# Designing a minibinder against a ribonucleotide reductase activating protein

The target is the anaerobic ribonucleoside-triphosphate reductase-activating protein from Acholeplasmataceae, possibly just one domain of it. The site spans a strand near the N-terminus, the loop that follows and several neighboring loops, mixing hydrophobic and charged side chains. All structures and outcomes here are computed, and no binding has been measured.

Target sequence: MKIRIAGVIKESIVDGPGIRFVVFTQGCPFNCPGCHNTNTHDFLGGKLIDIKTIIEDIKRQKMLRGLTISGGEPLMQTEACLEIVKGVKPFLTDIIVYTGFTWEEICNQLPTNPQLTELLHQIDYLIEGRYLETERDLSLKYRGSRNQRIIDVAKTLEIGKIFIKDFD

Starting binder, 88 residues: MEDKYDELLEEYLGLEEVQEAAADLYRAVAKEKGESVGRNDRFKILSKADEFKEAMKEKVEKIEDPKKQLLAGIGLKLIERNNFKFDY

This is the structural model for those sequences.
């Protein structure tokens, strides 16, 4: 199975807590005004990589806390993201996925998208919501605008209400 | 050949307080330059890697608290080896 990526950073410290392996997926359907990641928008850009390469590289690294899947829009490649997550979850403390979809938009898709449903059960945190230039706030960790939320997925699913994660 | 410096560096890079100091340094410099470290400006920061590395080095040198300066200085080694580019 292959995934289209813009690239990988093996030891990021700014795409979530601790040292993280980061996959930047290629392709994004959103045209958010003020987005500075436009090189990740073209669905025909980047490169195709075998997910086994990514999984093996994660397993070789000794200092990783977690995996972050970011880039363009990871949920346009939900199946590949899910298989990467399943392959590495036992070796990592936590898994974070970024998405331009809101939690509410994702929940509306779950009845007809079993792979997305499974992905949510496999990850720890979802950083969700479209970038909004009018909400830009340089003091935020891991997100660029105030409307975006860091959701504790397991707690949110357990209690039936959005549980916001604070990494501070 | 055993390199005691490299072994000690790896030990310190594994410490949460070093990693937190590195992340704080990265975010502080990005904020001073008007960039968000969040998803939306991430690639813009990568395209300016050398400028950001130099600014981080200057900021470490100006830290007054010796413990904080040491932690940030060690954390800068983690940032530098990332080199602000894709590994693939």
């Amino acid at each position: 199975m292959k995934i289209r990526i813009a690239g990988v950073i093996k030891e990021s410290i700014v795409d979530g807590p601790g040292i993280r392996f980061v996959v930047f997926t290629q392709g994004c359907p959103f045209n958010c005004p003020g987005c500075h990641n436009t090189n990740t928008h073209d669905f025909l850009g980047g490169k195709l990589i075998d997910i086994k390469t990514i999984i093996e590289d994660i397993k070789r690294q000794k200092m990783l806390r977690g995996l972050t899947i970011s880039g363009g829009e990871p949920l346009m490649q939900t199946e590949a993201c899910l298989e990467i997550v399943k392959g590495v979850k036992p070796f990592l403390t936590d898994i974070i996925v970024y998405t331009g979809f809101t939690w509410e938009e994702i929940c509306n898709q779950l009845p007809t998208n079993p792979q997305l449903t499974e992905l949510l059960h496999q990850i720890d945190y979802l950083i969700e919501g479209r970038y909004l230039e009018t909400e830009r706030d340089l003091s935020l960790k891991y997100r660029g605008s105030r409307n975006q939320r860091i959701i504790d997925v397991a707690k949110t699913l357990e209690i039936g209400k959005i549980f916001i994660k604070d990494f501070d | 050949m055993e390199d005691k410096y490299d072994e000690l560096l790896e030990e310190y890079l594994g410490l949460e307080e070093v990693q937190e100091a590195a992340a704080d340094l990265y975010r502080a410099v990005a904020k001073e330059k008007g960039e968000s470290v969040g998803r939306n400006d991430r690639f813009k920061i990568l395209s300016k890697a050398d400028e950001f590395k130099e600014a981080m080095k200057e900021k470490v040198e100006k830290i007054e608290d010796p413990k904080k300066q040491l932690l940030a200085g060690i954390g800068l080694k983690l940032i530098e080896r990332n080199n602000f580019k894709f590994d693939y």

Every edit is made in the binder, and each variant is compared with the baseline, the best design up to that point.

## 1. Asparagine 40 to valine, arginine 42 to methionine

Binder Asn40 makes backbone hydrogen bonds with target His36 and Asn37 and rests on Tyr131. Binder Arg42 lies against target Phe24 and forms a salt bridge with Asp15.

Computed binding goes down sharply, and no reliable pose emerges. Methionine cannot keep the salt bridge, and β-branched valine may suit the helix poorly, but either edit could be responsible.

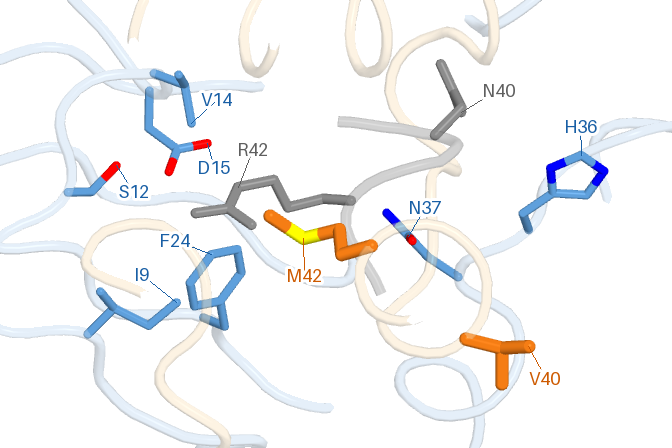
Asparagine 40 to valine and arginine 42 to methionine, overlaid on the earlier pose near target Asp15, Phe24, His36 and Asn37, with old side chains gray, new ones orange and target residues blue. Each close-up shows one of several predicted models, with close polar atoms joined by dashes; the discussion ignores those that don't recur across predictions.

## 2. Alanine 23 to isoleucine, phenylalanine 86 to tyrosine

Binder Ala23 touches target Ile13, while binder Phe86 covers target Ala6 through Ile9 and Phe24.

This variant is a far poorer predicted binder and cannot be placed with confidence. Isoleucine may crowd a tight contact, or the tyrosine hydroxyl may sit badly in nonpolar surroundings.

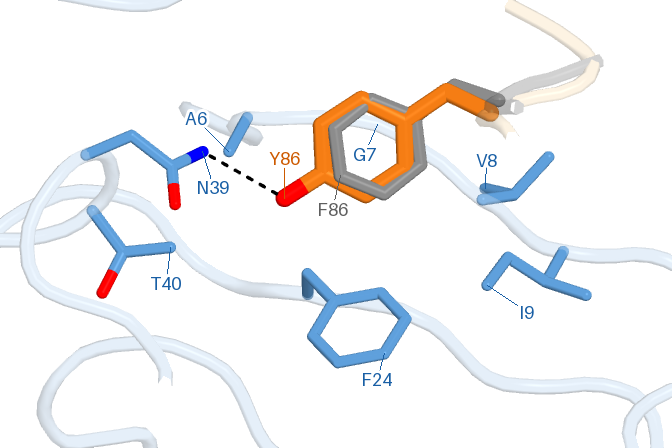
Phenylalanine 86 to tyrosine, with target Ala6 through Ile9 and Phe24.

## 3. Glutamate 35 to phenylalanine, asparagine 40 to glutamate

Binder Glu35 only grazes target Arg136 and Leu138. Binder Asn40 sits against target His36, Asn37 and Tyr131.

The pair is predicted to boost binding and becomes the baseline. Binder Phe35 remains peripheral. Binder Glu40 keeps the earlier contacts and also reaches target Cys35, so its extra length may help, though the two edits are not separated.

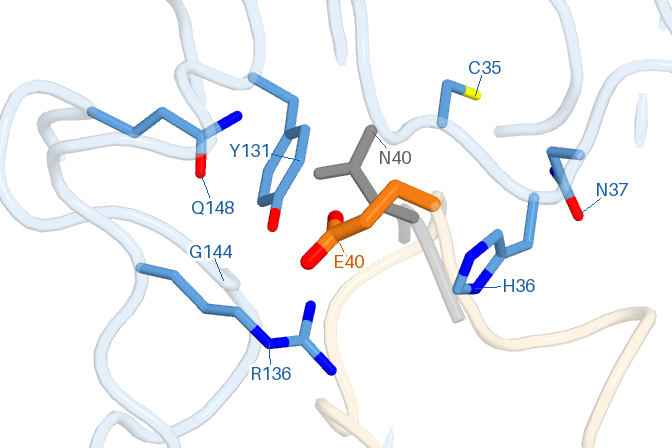
Asparagine 40 to glutamate, with target Cys35, His36, Asn37 and Tyr131.

## 4. Glycine 34 to glutamate, leucine 78 to tyrosine

Binder Gly34 hydrogen-bonds through its backbone to target Arg136, and binder Leu78 leans on target Ile19.

These edits are expected to reduce affinity. The backbone bond survives, and binder Tyr78 adds contact with target Ile13 and a hydrogen bond to Glu11, but binder Arg81 loses its salt bridge to that glutamate. The exchange may be unfavorable, or the loop may need glycine's flexibility.

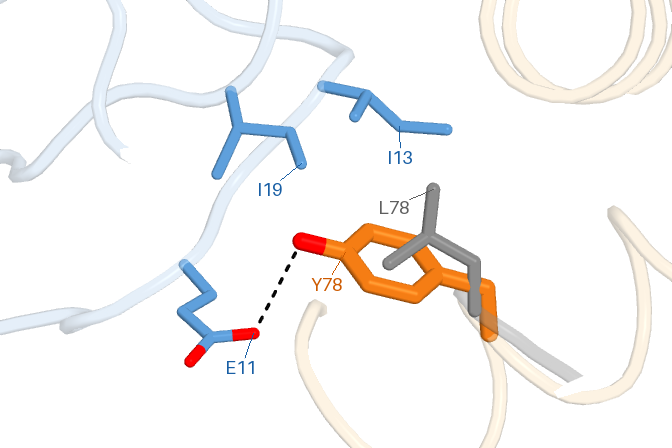
Leucine 78 to tyrosine, with target Glu11, Ile13 and Ile19.

## 5. Arginine 81 to glutamine, tyrosine 88 to phenylalanine

Binder Arg81 pairs with target Glu11. Binder Tyr88 nestles among target Ile5, Val8, Ile49, Thr53 and Ile54 and hydrogen-bonds to Asp57.

The combination is predicted to be strongly deleterious. Binder Gln81 finds no lasting partner, and Phe88 leaves the pocket, touching only target Gly7. The hydroxyl may have held the ring in place, although the lost salt bridge could matter too.

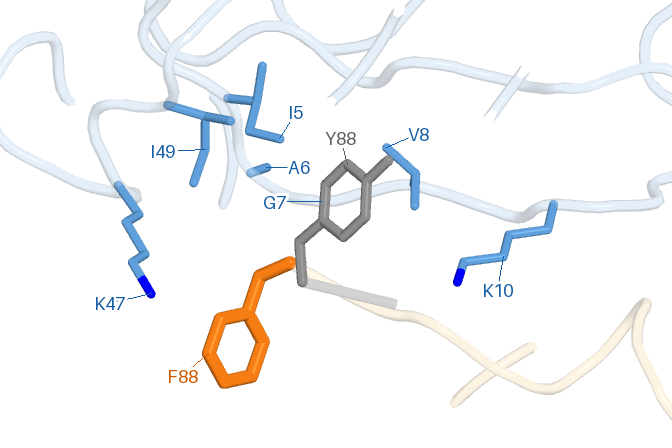
Tyrosine 88 to phenylalanine, with target Ile5, Gly7, Val8 and Ile49.

## 6. Arginine 27 to aspartate, arginine 42 to histidine

Binder Arg27 lies against target Lys141 despite their like charges, and binder Arg42 pairs with target Asp15.

Computed binding falls steeply. Reversing the charge creates no new pair, as binder Asp27 makes no steady contact. Binder His42 touches target Ile9 and Phe24 but gives up the salt bridge, a plausible part of the cost.

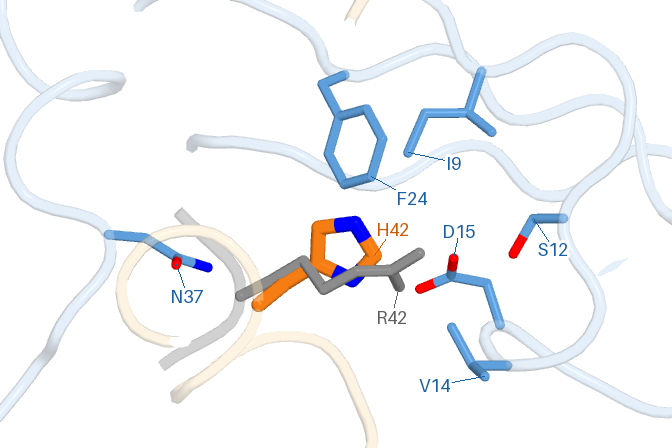
Arginine 42 to histidine, with target Ile9, Asp15 and Phe24.

## 7. Leucine 13 to isoleucine, phenylalanine 86 to methionine

Binder Leu13 contacts target Ile19 and Met63. Binder Phe86 sits on target Ala6, Gly7, Ile9 and Phe24.

Together the edits are predicted to be neutral, and the baseline stands. Binder Ile13 keeps both partners, while Met86 covers much the same patch, trading target Ala6 for Val8. An aromatic ring seems dispensable here.

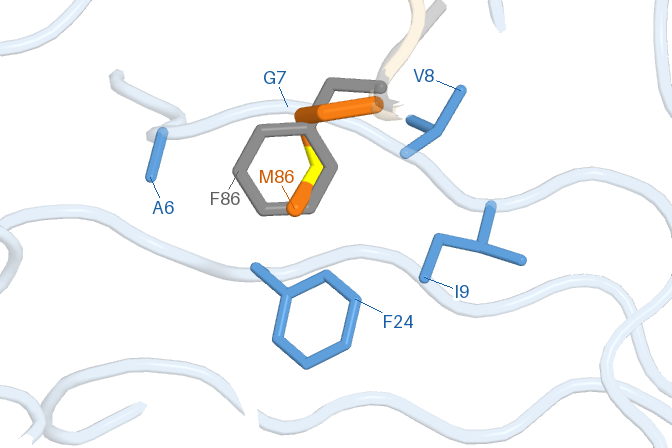
Phenylalanine 86 to methionine, with target Ala6 through Ile9 and Phe24.

## 8. Tyrosine 26 to tryptophan, glutamate 40 to leucine

Binder Tyr26 rests on target Val14, and binder Glu40 touches target Cys35, His36, Asn37 and Tyr131.

The variant is a poorer predicted binder. The larger ring of binder Trp26 gains no new partner. Binder Leu40 loses target Cys35 and the backbone bond with His36, suggesting that it seats this helix less well.

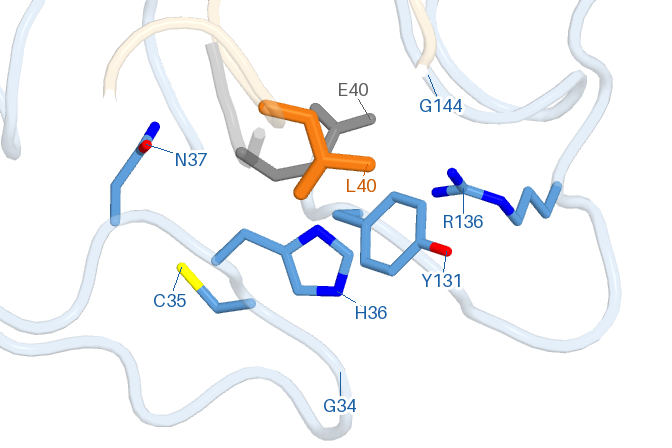
Glutamate 40 to leucine, with target Cys35, His36, Asn37 and Tyr131.

## 9. Leucine 13 to isoleucine, asparagine 82 to serine

Binder Leu13 lies on target Ile19 and Met63, and binder Asn82 hydrogen-bonds to target Glu11.

This pair is expected to enhance affinity and is carried forward as the baseline. Both new residues keep the old partners, and binder Leu78 now also touches target Glu11. The smaller serine may let the helix settle closer, but the contacts explain little and neither edit is tested alone.

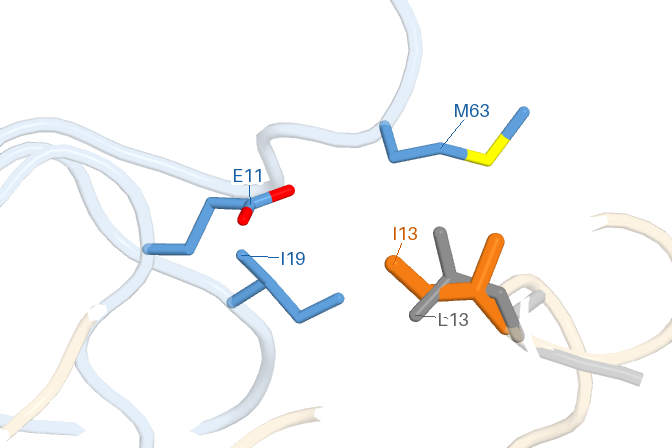
Leucine 13 to isoleucine, with target Glu11, Ile19 and Met63.

## 10. Phenylalanine 35 to valine, arginine 42 to phenylalanine

Binder Phe35 skims target Arg136 and Leu138, while binder Arg42 engages target Asp15 and Phe24.

The edits are predicted to diminish binding. Binder Val35 stays at the margin. Binder Phe42 meets target Ile9 and Phe24 and makes a backbone bond to Asn37, but this apparently does not repay the missing salt bridge. Every replacement of Arg42 so far removes that charge, though always alongside another edit.

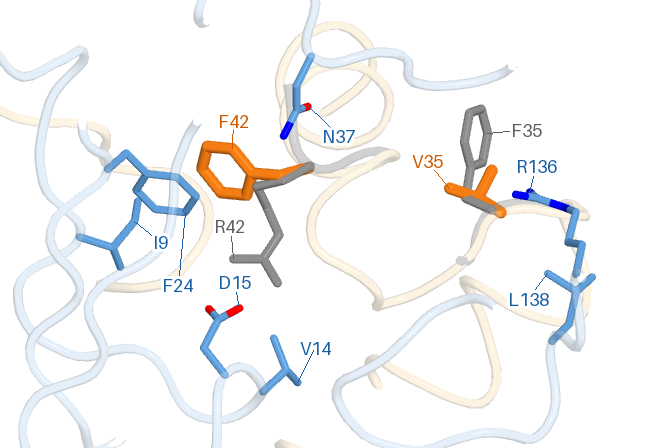
Arginine 42 to phenylalanine and phenylalanine 35 to valine, with target Ile9, Asp15, Phe24, Arg136 and Leu138.

## 11. Lysine 57 to arginine, phenylalanine 86 to leucine

Binder Lys57 has no regular contact with the target. Binder Phe86 spans target Ala6 through Ile9 and Phe24.

Computed binding is essentially unchanged, so the baseline stays. Binder Arg57 also lacks a partner, and Leu86 retains target Gly7, Ile9 and Phe24. As with methionine, a nonpolar side chain of moderate size appears sufficient.

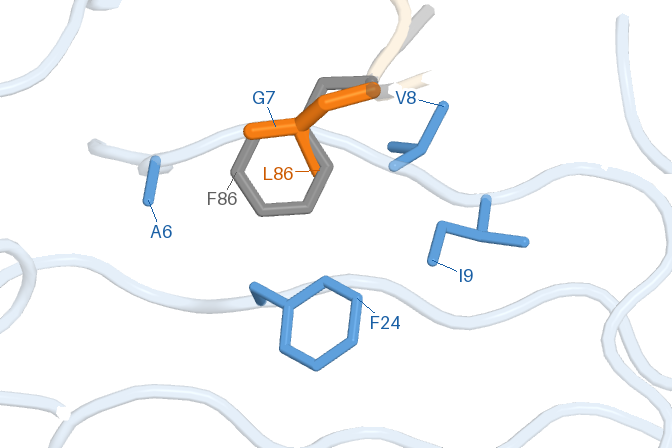
Phenylalanine 86 to leucine, with target Gly7, Ile9 and Phe24.

## 12. Alanine 23 to methionine, glutamate 40 to serine

Binder Ala23 sits against target Ile13, and binder Glu40 against target Cys35, His36, Asn37 and Tyr131.

A large drop in affinity is predicted. Binder Ser40 preserves the glutamate's contacts, but Met23 shifts to target Val14 and Tyr142, and binder Leu78 lifts off target Glu11 and Ile19. Bulk at position 23 may push the helices out of place, which would also fit the earlier isoleucine result.

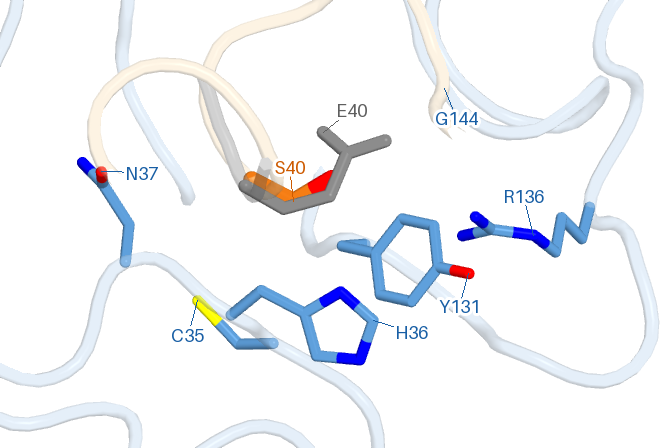
Glutamate 40 to serine, with target Cys35, His36, Asn37 and Tyr131.

## 13. Glutamine 19 to tyrosine, glutamate 40 to asparagine

Binder Gln19 touches target Ile19. Binder Glu40 bonds through its backbone to target His36 and Asn37 and contacts Cys35 and Tyr131.

Computed binding goes down. Binder Tyr19 adds target Gly18, but binder Ile13 loses target Met63 and binder Leu78 loses target Ile19, perhaps displaced by the ring. The restored Asn40 also lets go of target Cys35 and Asn37, so both edits may contribute.

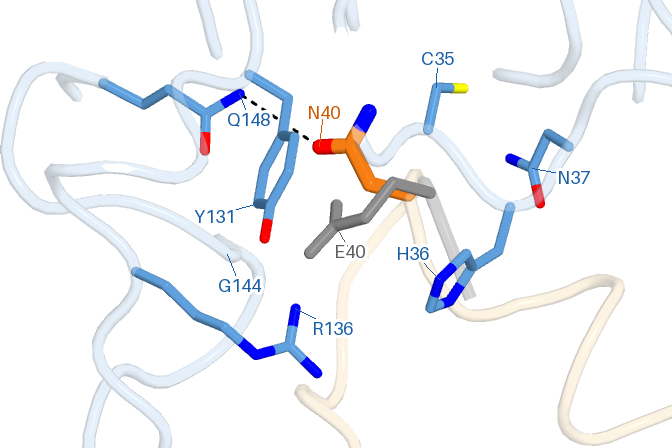
Glutamate 40 to asparagine, with target Cys35, His36, Asn37 and Tyr131.

## 14. Lysine 31 to valine, asparagine 83 to valine

Binder Lys31 brushes target Leu138 and Ser139. Binder Asn83 hydrogen-bonds to the backbone of target Glu11 and Ile13.

The result is a much poorer predicted binder. The valines find nonpolar partners, binder Val31 on target Leu138 and binder Val83 on target Val14. A valine side chain cannot hydrogen-bond, however, and the loss of the asparagine's hold on the loop may outweigh the new packing.

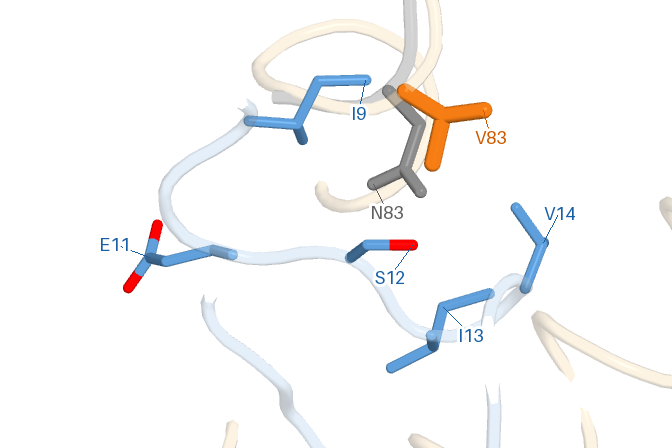
Asparagine 83 to valine, with target Glu11 through Val14.

## 15. Serine 82 to arginine, asparagine 83 to histidine

Binder Ser82 hydrogen-bonds to target Glu11, and binder Asn83 holds the backbone of target Glu11 and Ile13.

The pair is predicted to be deleterious. Binder Arg82 gains a salt bridge to target Glu11 as binder Arg81 loses its own, probably through competition. Binder His83 lies along target Ser12 through Val14 but keeps only the hydrogen bond to Ile13.

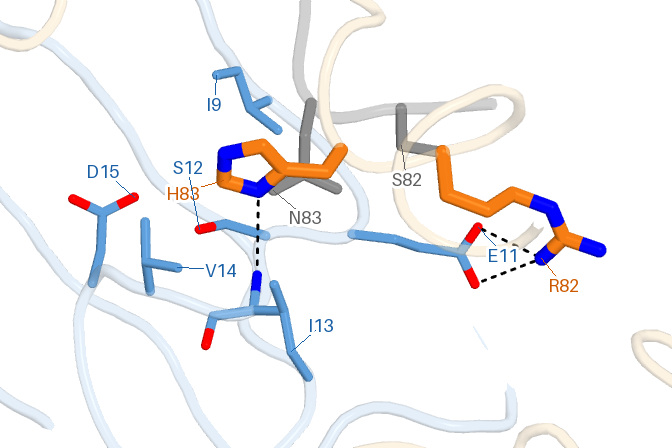
Asparagine 83 to histidine and serine 82 to arginine, with target Glu11 through Val14.

## What this target wants

The best design is variant 9, which combines leucine 13 to isoleucine, glutamate 35 to phenylalanine, asparagine 40 to glutamate and asparagine 82 to serine. It is a far better predicted binder than the start, with a confidently modelled interface.

Final sequence: MEDKYDELLEEYIGLEEVQEAAADLYRAVAKEKGFSVGREDRFKILSKADEFKEAMKEKVEKIEDPKKQLLAGIGLKLIERSNFKFDY

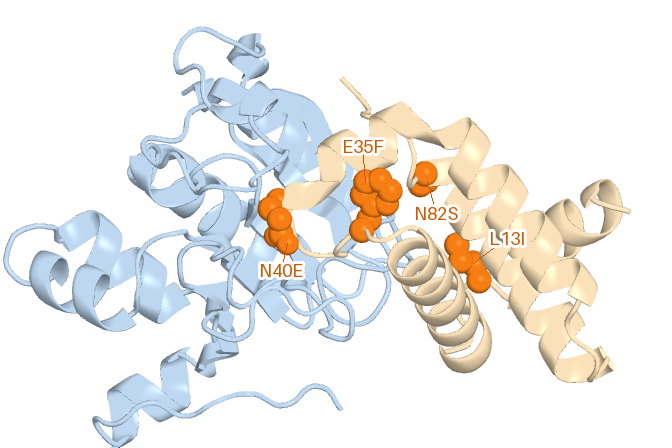
The final complex, with the target pale blue, the binder pale orange and side chains that differ from the start as orange spheres.

Because the edits come in pairs, preferences at single positions are inferences. In the binder's third helix, the predictions favor Arg42 opposite target Asp15 and Glu40 beside target Cys35 and Tyr131. Binder Arg39 and Asp41, never edited, pair with target Glu73 and Arg136, while binder Phe43 packs against target Ala6 and Phe24.

Along the target loop from Glu11 to Ile19, the predictions favor a small binder residue at 23 and aliphatic ones at 13 and 78. They also favor a polar set of binder Arg81, Ser82 and Asn83 around target Glu11 and the nearby backbone. In the binder's tail, position 86 accepts phenylalanine, methionine or leucine, and Tyr88 combines hydrophobic packing with a hydrogen bond to target Asp57.

The changes to avoid, on these predictions, are extra bulk at binder position 23, a hydroxyl at 86, a second arginine competing for target Glu11, and giving up an established salt bridge or hydrogen bond for more nonpolar contact.